# Shaping a minibinder against BilS

The binder covers a patch of loops, helices and short stretches of strand on BilS, a flavodoxin family protein from Erysipelotrichaceae. This surface mixes charged, polar and hydrophobic side chains.

Target sequence: MKYAIIYSSQTGNTALLAHHIQCYFKNDECVYYGPITNECIKADIIFIGFWTDKGTCDGPLSEFLKMLQSEKIFLFGTAGFGGSPQYFQTIINNIKSFINPSNQIVGTYMCQGKMPMSIRERYVQLAIENPHKFLPLIENFDEAFSHPDSNDFQKLTDILSTLPNHM

The starting minibinder has 69 residues: NPLADLVKYYYEKGDYDGIDSFLKALSKEPDGEEKFDKIIDYLSDNHPEVSKYIHKNSTAYFFLDGPHY

Co-folded model of the target and the binder:
């Protein structure tokens, strides 16, 4: 199988998932690994990695996704906030809206990812005046801090194992 | 709080897309953050399961630093 990994990563969370995918396919031909590129990529599957920005992917990645035609795409990404299957599916659906129907989405995966400590510090200050709004966000920050973790990587492996061998 | 009652109604019906669409639209209003703060205060005191849902499943619209890495 020939594959490519194209990802955008703000703080390294998505890059960890990208590295895990490359390690899983170590016996396959990786024809590209890295950021968004204008180069023509010929691959059986394109793995597209995103970080979550306001419920969707970043702008440069959304523009790249709009240009893809007749590809097999696997979407993977991270979010620091939320962590529920419903929230992850909402993000995935928003990202799918950029993808032309000529493409086939062969799989998707999301997990939590740690956020910068500056965000926790800000939530602590804001929780002084608005605890109902911000105390739960501190709890979410603390939950996400260890992610991506080994369980997240195992779940990704389980999903990758379901992909057809002839892809 | 009539807006909180609307959000609770969507939650009880399992209309999670309705909650997201409502909060998105609210975030575009000039006083949207003030209205959201009142909604979340009311739900936290009266219907904590709905407030917890919002914190887990909604949304960059009203929390500082929409990026969630």
């Amino acid at each position: 199988m020939k594959y490519a990994i194209i990802y955008s990563s703000q703080t390294g969370n998505t890059a960890l998932l990208a590295h895990h995918i490359q390690c899983y396919f170590k016996n396959d031909e990786c024809v590209y690994y890295g950021p968004i590129t204008n180069e023509c990529i010929k691959a059986d599957i394109i793995f597209i990695g995103f970080w979550t920005d306001k419920g969707t992917c970043d702008g440069p990645l959304s523009e790249f996704l709009k240009m893809l035609q007749s590809e097999k795409i696997f979407l993977f990404g991270t979010a620091g906030f939320g962590g529920s299957p419903q929230y992850f599916q909402t993000i995935i659906n928003n990202i799918k809206s950029f993808i032309n129907p000529s493409n086939q989405i062969v799989g998707t995966y999301m997990c939590q990812g740690k956020m910068p400590m500056s965000i926790r510090e800000r939530y602590v200050q804001l929780a002084i005046e608005n605890p109902h709004k911000f105390l739960p966000l501190i709890e979410n920050f603390d939950e996400a801090f260890s992610h991506p973790d080994s369980n997240d990587f195992q779940k990704l492996t389980d999903i990758l194992s379901t992909l057809p061998n002839h892809m | 709080n009539p807006l909180a009652d609307l959000v609770k109604y969507y939650y009880e019906k399992g209309d999670y897309d309705g909650i997201d669409s409502f909060l998105k639209a609210l975030s575009k209003e000039p006083d949207g953050e003030e209205k959201f703060d009142k909604i979340i205060d009311y739900l936290s005191d009266n219907h904590p399961e709905v407030s917890k849902y919002i914190h887990k499943n909604s949304t960059a619209y009203f929390f500082l630093d929409g990026p969630h890495y």

Every structure and outcome here is a computational prediction, with no experimental measurement behind it. Each candidate mutates the running best, initially the starting design, and is compared with it.

## 1. Position 54

Problem: What does I to R at position 54, in the binder's fourth helix, do?

Solution: Predicted affinity falls sharply. The isoleucine has no steady target contact, and the arginine candidate cannot be placed reliably. Contacts don't explain the loss, though a long, charged side chain may disturb the binder's own packing.

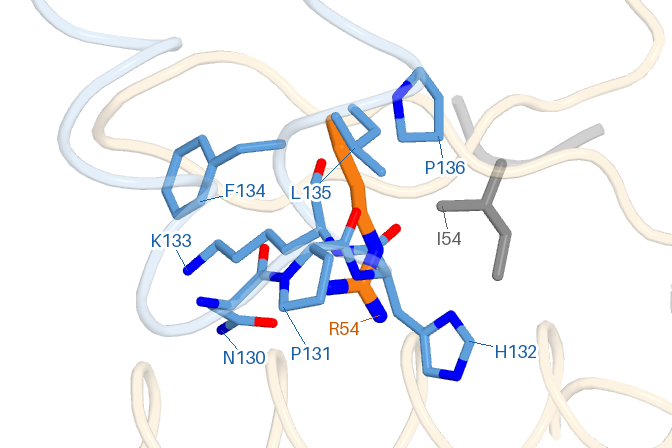
I to R at position 54, overlaid on the earlier pose near target H132, K133 and P136, with the old side chain gray, the new one orange and target residues blue. Each close-up shows one of several predicted models, with close polar atoms joined by dashes; the text follows the consensus of the predictions, so the two can differ.

## 2. Position 33

Problem: How does E to W at position 33, in the third helix, fare?

Solution: The predicted effect is strongly negative. Binder E33 forms a salt bridge with target K133. Tryptophan cannot pair with that charge, a likely reason why no trustworthy pose emerges.

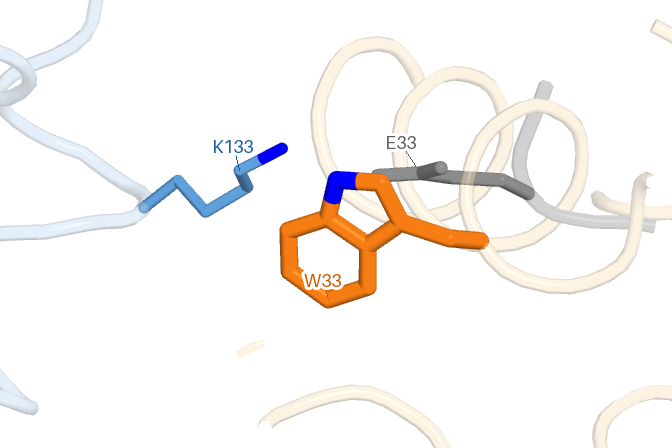
E to W at position 33, beside target K133.

## 3. Position 67

Problem: What follows from P to Y at position 67, in the binder's tail?

Solution: Predicted affinity is essentially unchanged, so the running best stays. Proline rests against target W51, while tyrosine only grazes target T52, F81, M115 and Y123. The larger ring apparently finds no snug seat.

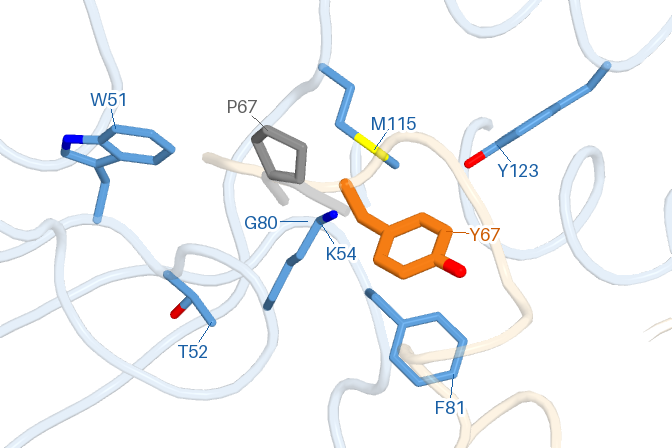
P to Y at position 67, with target W51, T52, F81, M115 and Y123.

## 4. Position 57

Problem: How does the fourth helix take N to E at position 57?

Solution: Predicted affinity decreases steeply. Asparagine hydrogen-bonds to target S84, whereas the glutamate candidate has no dependable pose. A negative charge may be poorly accommodated beside this uncharged part of BilS.

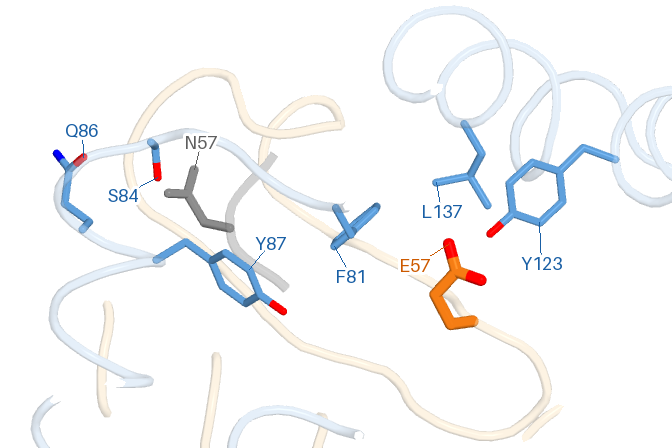
N to E at position 57, overlaid on the earlier pose near target S84, Q86 and Y87.

## 5. Positions 54, 56 and 69

Problem: What comes of I to V at position 54, K to D at 56 and Y to W at 69?

Solution: The trio is computed to be highly unfavorable, and its placement is uncertain. Binder K56 pairs with target E143, which aspartate would repel. Tryptophan also enlarges the terminal ring that lies against target M115, and valine shortens a side chain with no steady target contact. Their effects cannot be separated.

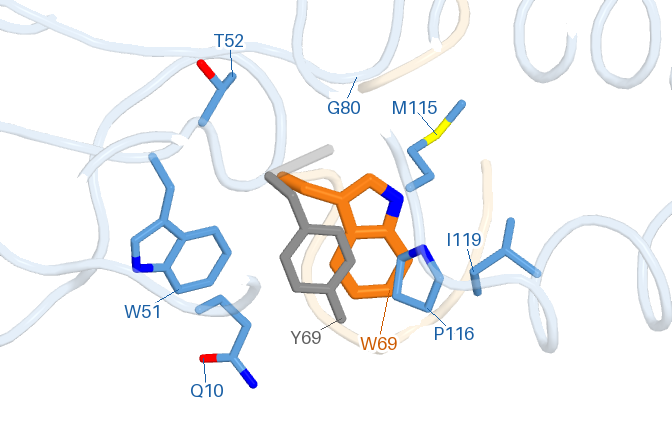
Y to W at position 69, near target W51, M115 and I119.

## 6. Positions 45, 63 and 69

Problem: What about D to N at position 45, F to M at 63 and Y to R at 69?

Solution: This candidate is far inferior by the score, with no credible pose. Originally, binder D45 hydrogen-bonds to target H132, binder F63 brushes target K133, and binder Y69 leans on target M115. Losing an acid and two aromatic rings could hurt in several ways.

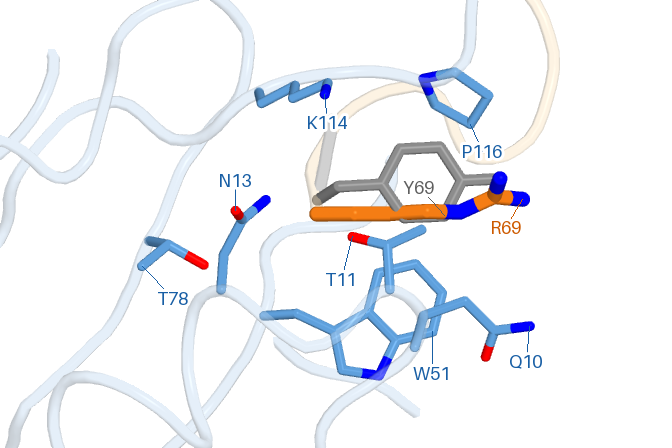
Y to R at position 69, near target Q10, W51 and P116.

## 7. Positions 58, 60 and 63

Problem: How do S to W at position 58, A to V at 60 and F to G at 63 combine?

Solution: Predicted affinity falls. The valine gains packing against target K54 and Y87, but the tryptophan finds no steady partner and the glycine only skims target K54. Despite new contacts with target Q86 and N94, the binder loses its links from F36, D45 and K56 to target K133, H132 and E143, respectively. Those losses may outweigh the gains.

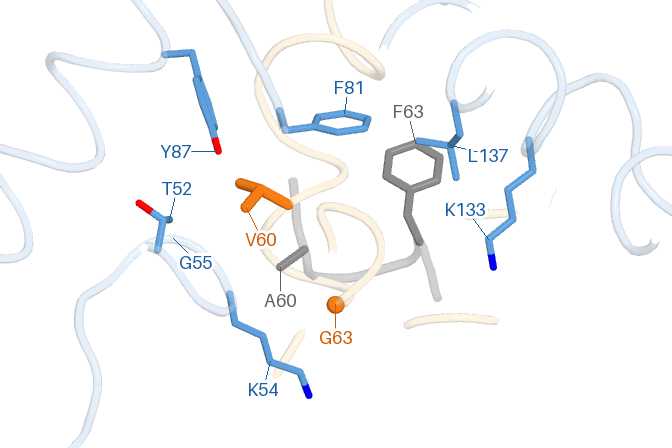
A to V at position 60 and F to G at 63, with target K54, Y87 and K133.

## 8. Positions 55, 58 and 61

Problem: What results from H to Y at position 55, S to G at 58 and Y to E at 61?

Solution: Predicted affinity rises, and all three mutations enter the running best. Binder Y55 keeps histidine's hydrogen bond to the target K133 backbone and its packing on P136 and L137, and adds packing against K133. Binder G58 makes only glancing contact.

At position 61 in the fifth helix, tyrosine had no steady partner. Glutamate hydrogen-bonds to target Y87 and the K54 backbone and packs against K54 and F81, despite the like charge of nearby target D53. The binder's tail also gains a backbone bond to target G80. The added contacts plausibly help, but no single mutation can claim the gain.

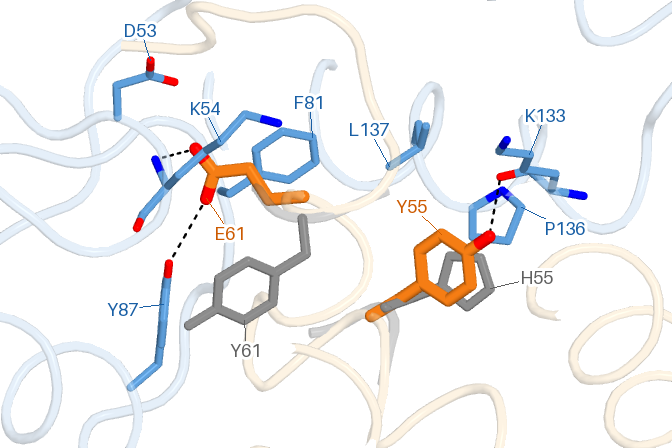
H to Y at position 55 and Y to E at 61, with target K54, F81, Y87, K133 and P136.

## 9. Positions 37, 61 and 66

Problem: Where do D to Q at position 37, E to Y at 61 and G to Y at 66 lead?

Solution: The predicted effect is severely negative, and no pose can be trusted. The mutations remove binder D37's salt bridge to target K133, take away the glutamate bonded to the target K54 backbone, and put a ring where glycine skimmed target D53 and K54. Any of these could contribute.

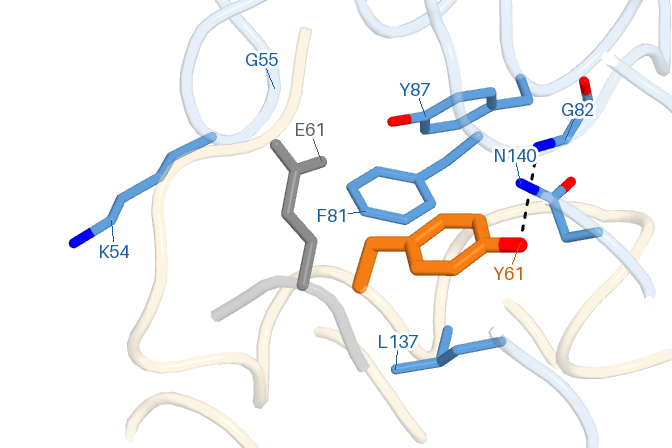
E to Y at position 61, near target K54, F81 and Y87.

## 10. Positions 41, 55 and 56

Problem: What happens with D to G at position 41, Y to Q at 55 and K to I at 56?

Solution: Predicted affinity decreases. Glycine gives up a hydrogen bond to target H132. Glutamine bonds to that residue's backbone but retains only target P136 among tyrosine's packing partners. Isoleucine reaches target G82, P136 and N140, yet forfeits the salt bridge to E143. The replacement contacts seem insufficient.

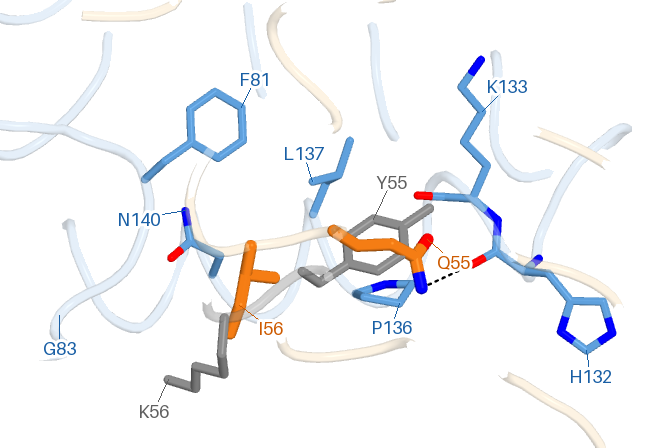
Y to Q at position 55 and K to I at 56, with target H132, P136 and N140.

## 11. Position 59

Problem: What does T to L at position 59, in the fifth helix, bring?

Solution: The mutation is computed to be favorable and joins the running best. Neither side chain steadily touches BilS, so the effect appears indirect, perhaps because leucine suits a helix better than threonine does. Elsewhere, binder F63 gains a backbone hydrogen bond to target K133, and binder Y69 trades packing on target W51 for M115.

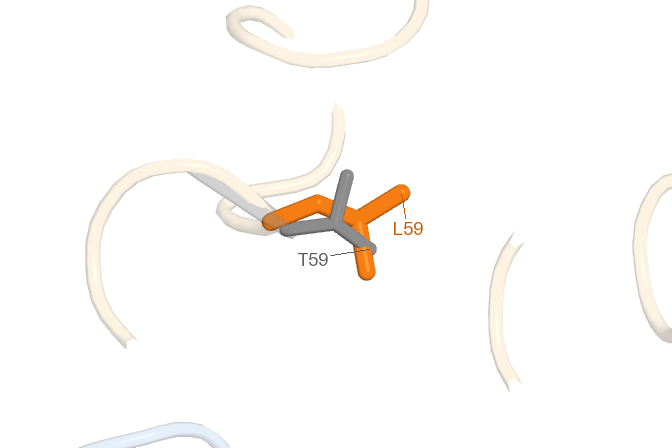
T to L at position 59, with no target residue close enough to draw.

## 12. Positions 58, 61 and 67

Problem: How do G to L at position 58, E to M at 61 and P to E at 67 fare?

Solution: Predicted affinity falls a long way, and the binding geometry is unresolved. Methionine cannot match glutamate's hydrogen bond to the target K54 backbone. Leucine might crowd target G82 and Y87, which glycine grazes, while replacing proline, now without a steady contact, could loosen the tail.

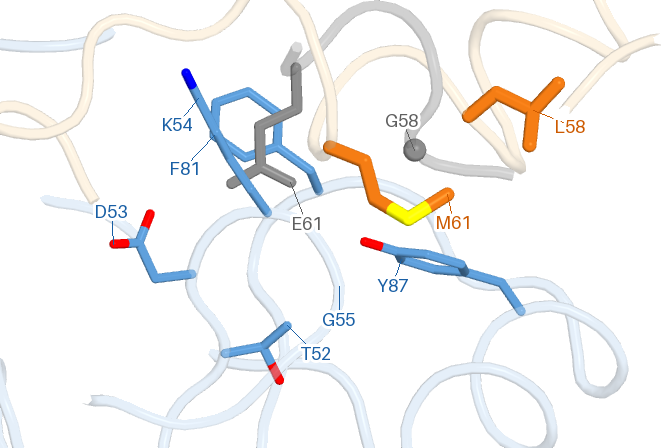
E to M at position 61 and G to L at 58, overlaid on the earlier pose near target K54, F81 and Y87.

## 13. Position 57

Problem: What does N to M at position 57 change?

Solution: Predicted affinity holds about level, and the running best keeps asparagine. Methionine exchanges the hydrogen bond to target S84 for packing against target Q86 and Y87, apparently an even trade.

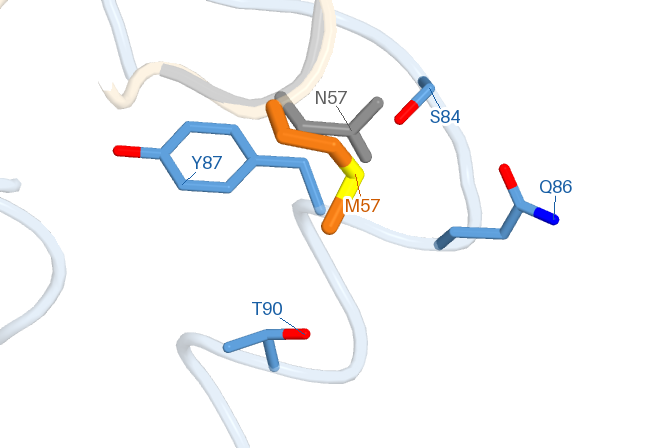
N to M at position 57, with target S84, Q86 and Y87.

## 14. Positions 10, 57 and 69

Problem: What comes of Y to F at position 10, N to M at 57 and Y to F at 69?

Solution: Predicted affinity increases, and all three carry forward. Position 10, in the first helix, has no steady target contact either way, and methionine again lies against target Q86 and Y87. Binder F69 keeps tyrosine's contacts with target T11, M115, P116 and I119, swaps Q10 for F81, and adds a backbone bond to T52 alongside the one to G80. Binder P67 now meets target I119.

Shedding the hydroxyl may help the ring settle into this largely hydrophobic pocket, although that mutation is not isolated.

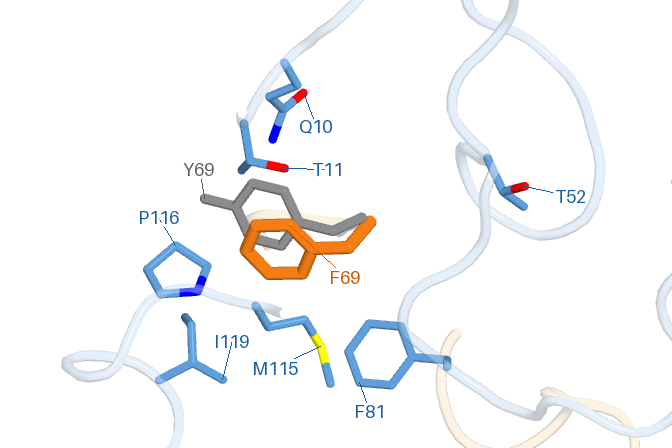
Y to F at position 69, with target T11, T52, F81, M115 and I119.

## 15. Positions 40, 67 and 69

Problem: What follows from I to T at position 40, P to A at 67 and F to L at 69?

Solution: The set is computed to be very unfavorable and yields no convincing pose. It shrinks the side chains resting on target H132, on target I119 and in the terminal pocket, so thinner packing is a plausible cause.

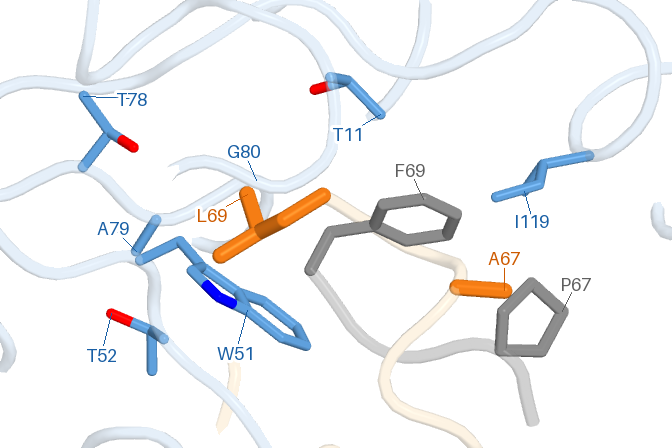
F to L at position 69 and P to A at 67, near target T11, G80 and I119.

## 16. Positions 56, 61 and 69

Problem: How do K to R at position 56, E to S at 61 and F to Y at 69 play out?

Solution: Predicted affinity decreases greatly. Arginine stays near target S84 but loses the salt bridge to E143, despite keeping the positive charge. Serine touches target F81 but lets go of K54. Tyrosine retains only target M115 and I119, without either backbone bond. These losses may compound.

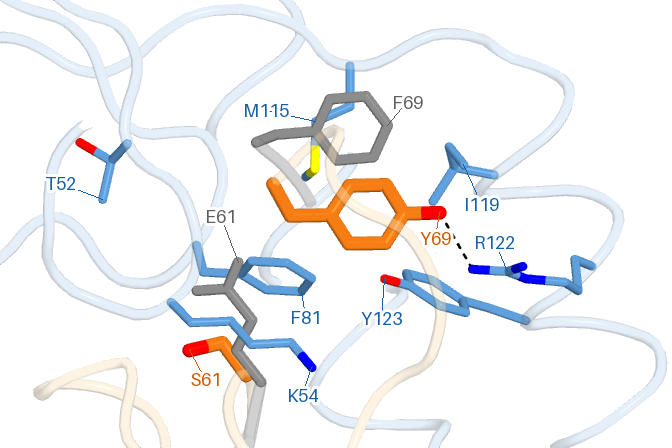
F to Y at position 69 and E to S at 61, with target K54, F81, M115 and I119.

## 17. Position 69

Problem: What does F to E at position 69 do on its own?

Solution: The predicted effect is negative. One hydrogen bond to target T11 replaces the ring's extensive packing and both backbone bonds, and binder K56 loses its salt bridge to target E143. This pocket appears to prefer a nonpolar ring to a charge.

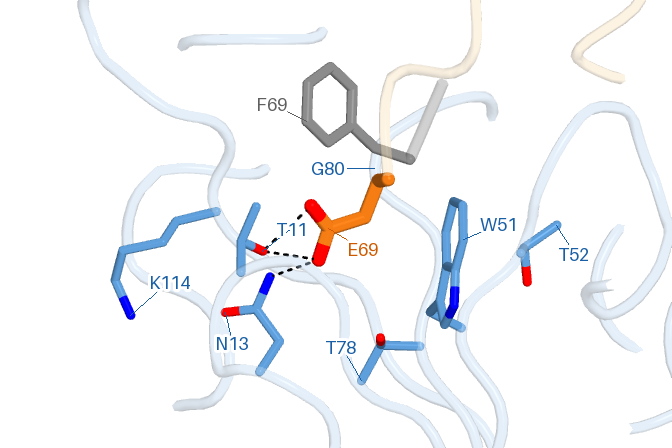
F to E at position 69, near target T11, T52 and G80.

## What BilS wants from a binder

Candidate 14 is the overall best, far superior to the start by the score and with a confidently modelled interface. It carries H to Y at position 55, S to G at 58, Y to E at 61, T to L at 59, Y to F at 10, N to M at 57 and Y to F at 69.

Final sequence: NPLADLVKYFYEKGDYDGIDSFLKALSKEPDGEEKFDKIIDYLSDNHPEVSKYIYKMGLAEFFLDGPHF

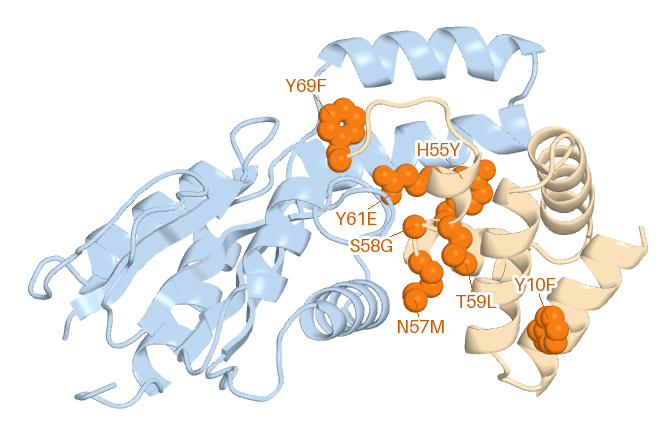
The final complex, with the target pale blue, the binder pale orange and side chains that differ from the start as orange spheres.

The predictions favor an acidic third helix, with binder E33 and D37 pairing with target K133, and binder D41 and D45 bonding to target H132. In the middle of the interface, they favor binder Y55 against target P136 and L137, binder K56 opposite target E143, and binder E61 at the target K54 backbone. Binder L64 adds hydrophobic packing on target F81, F134 and L137. Several of these preferences rest on combined mutations and remain tentative.

At the tail, the predictions favor phenylalanine at position 69, nestled among target F81, M115, P116 and I119. Leucine at 59 helps without steady contact, and position 57 accepts asparagine or methionine. The computed results argue most directly against tryptophan at binder position 33, arginine at 54, and glutamate at 57 or 69.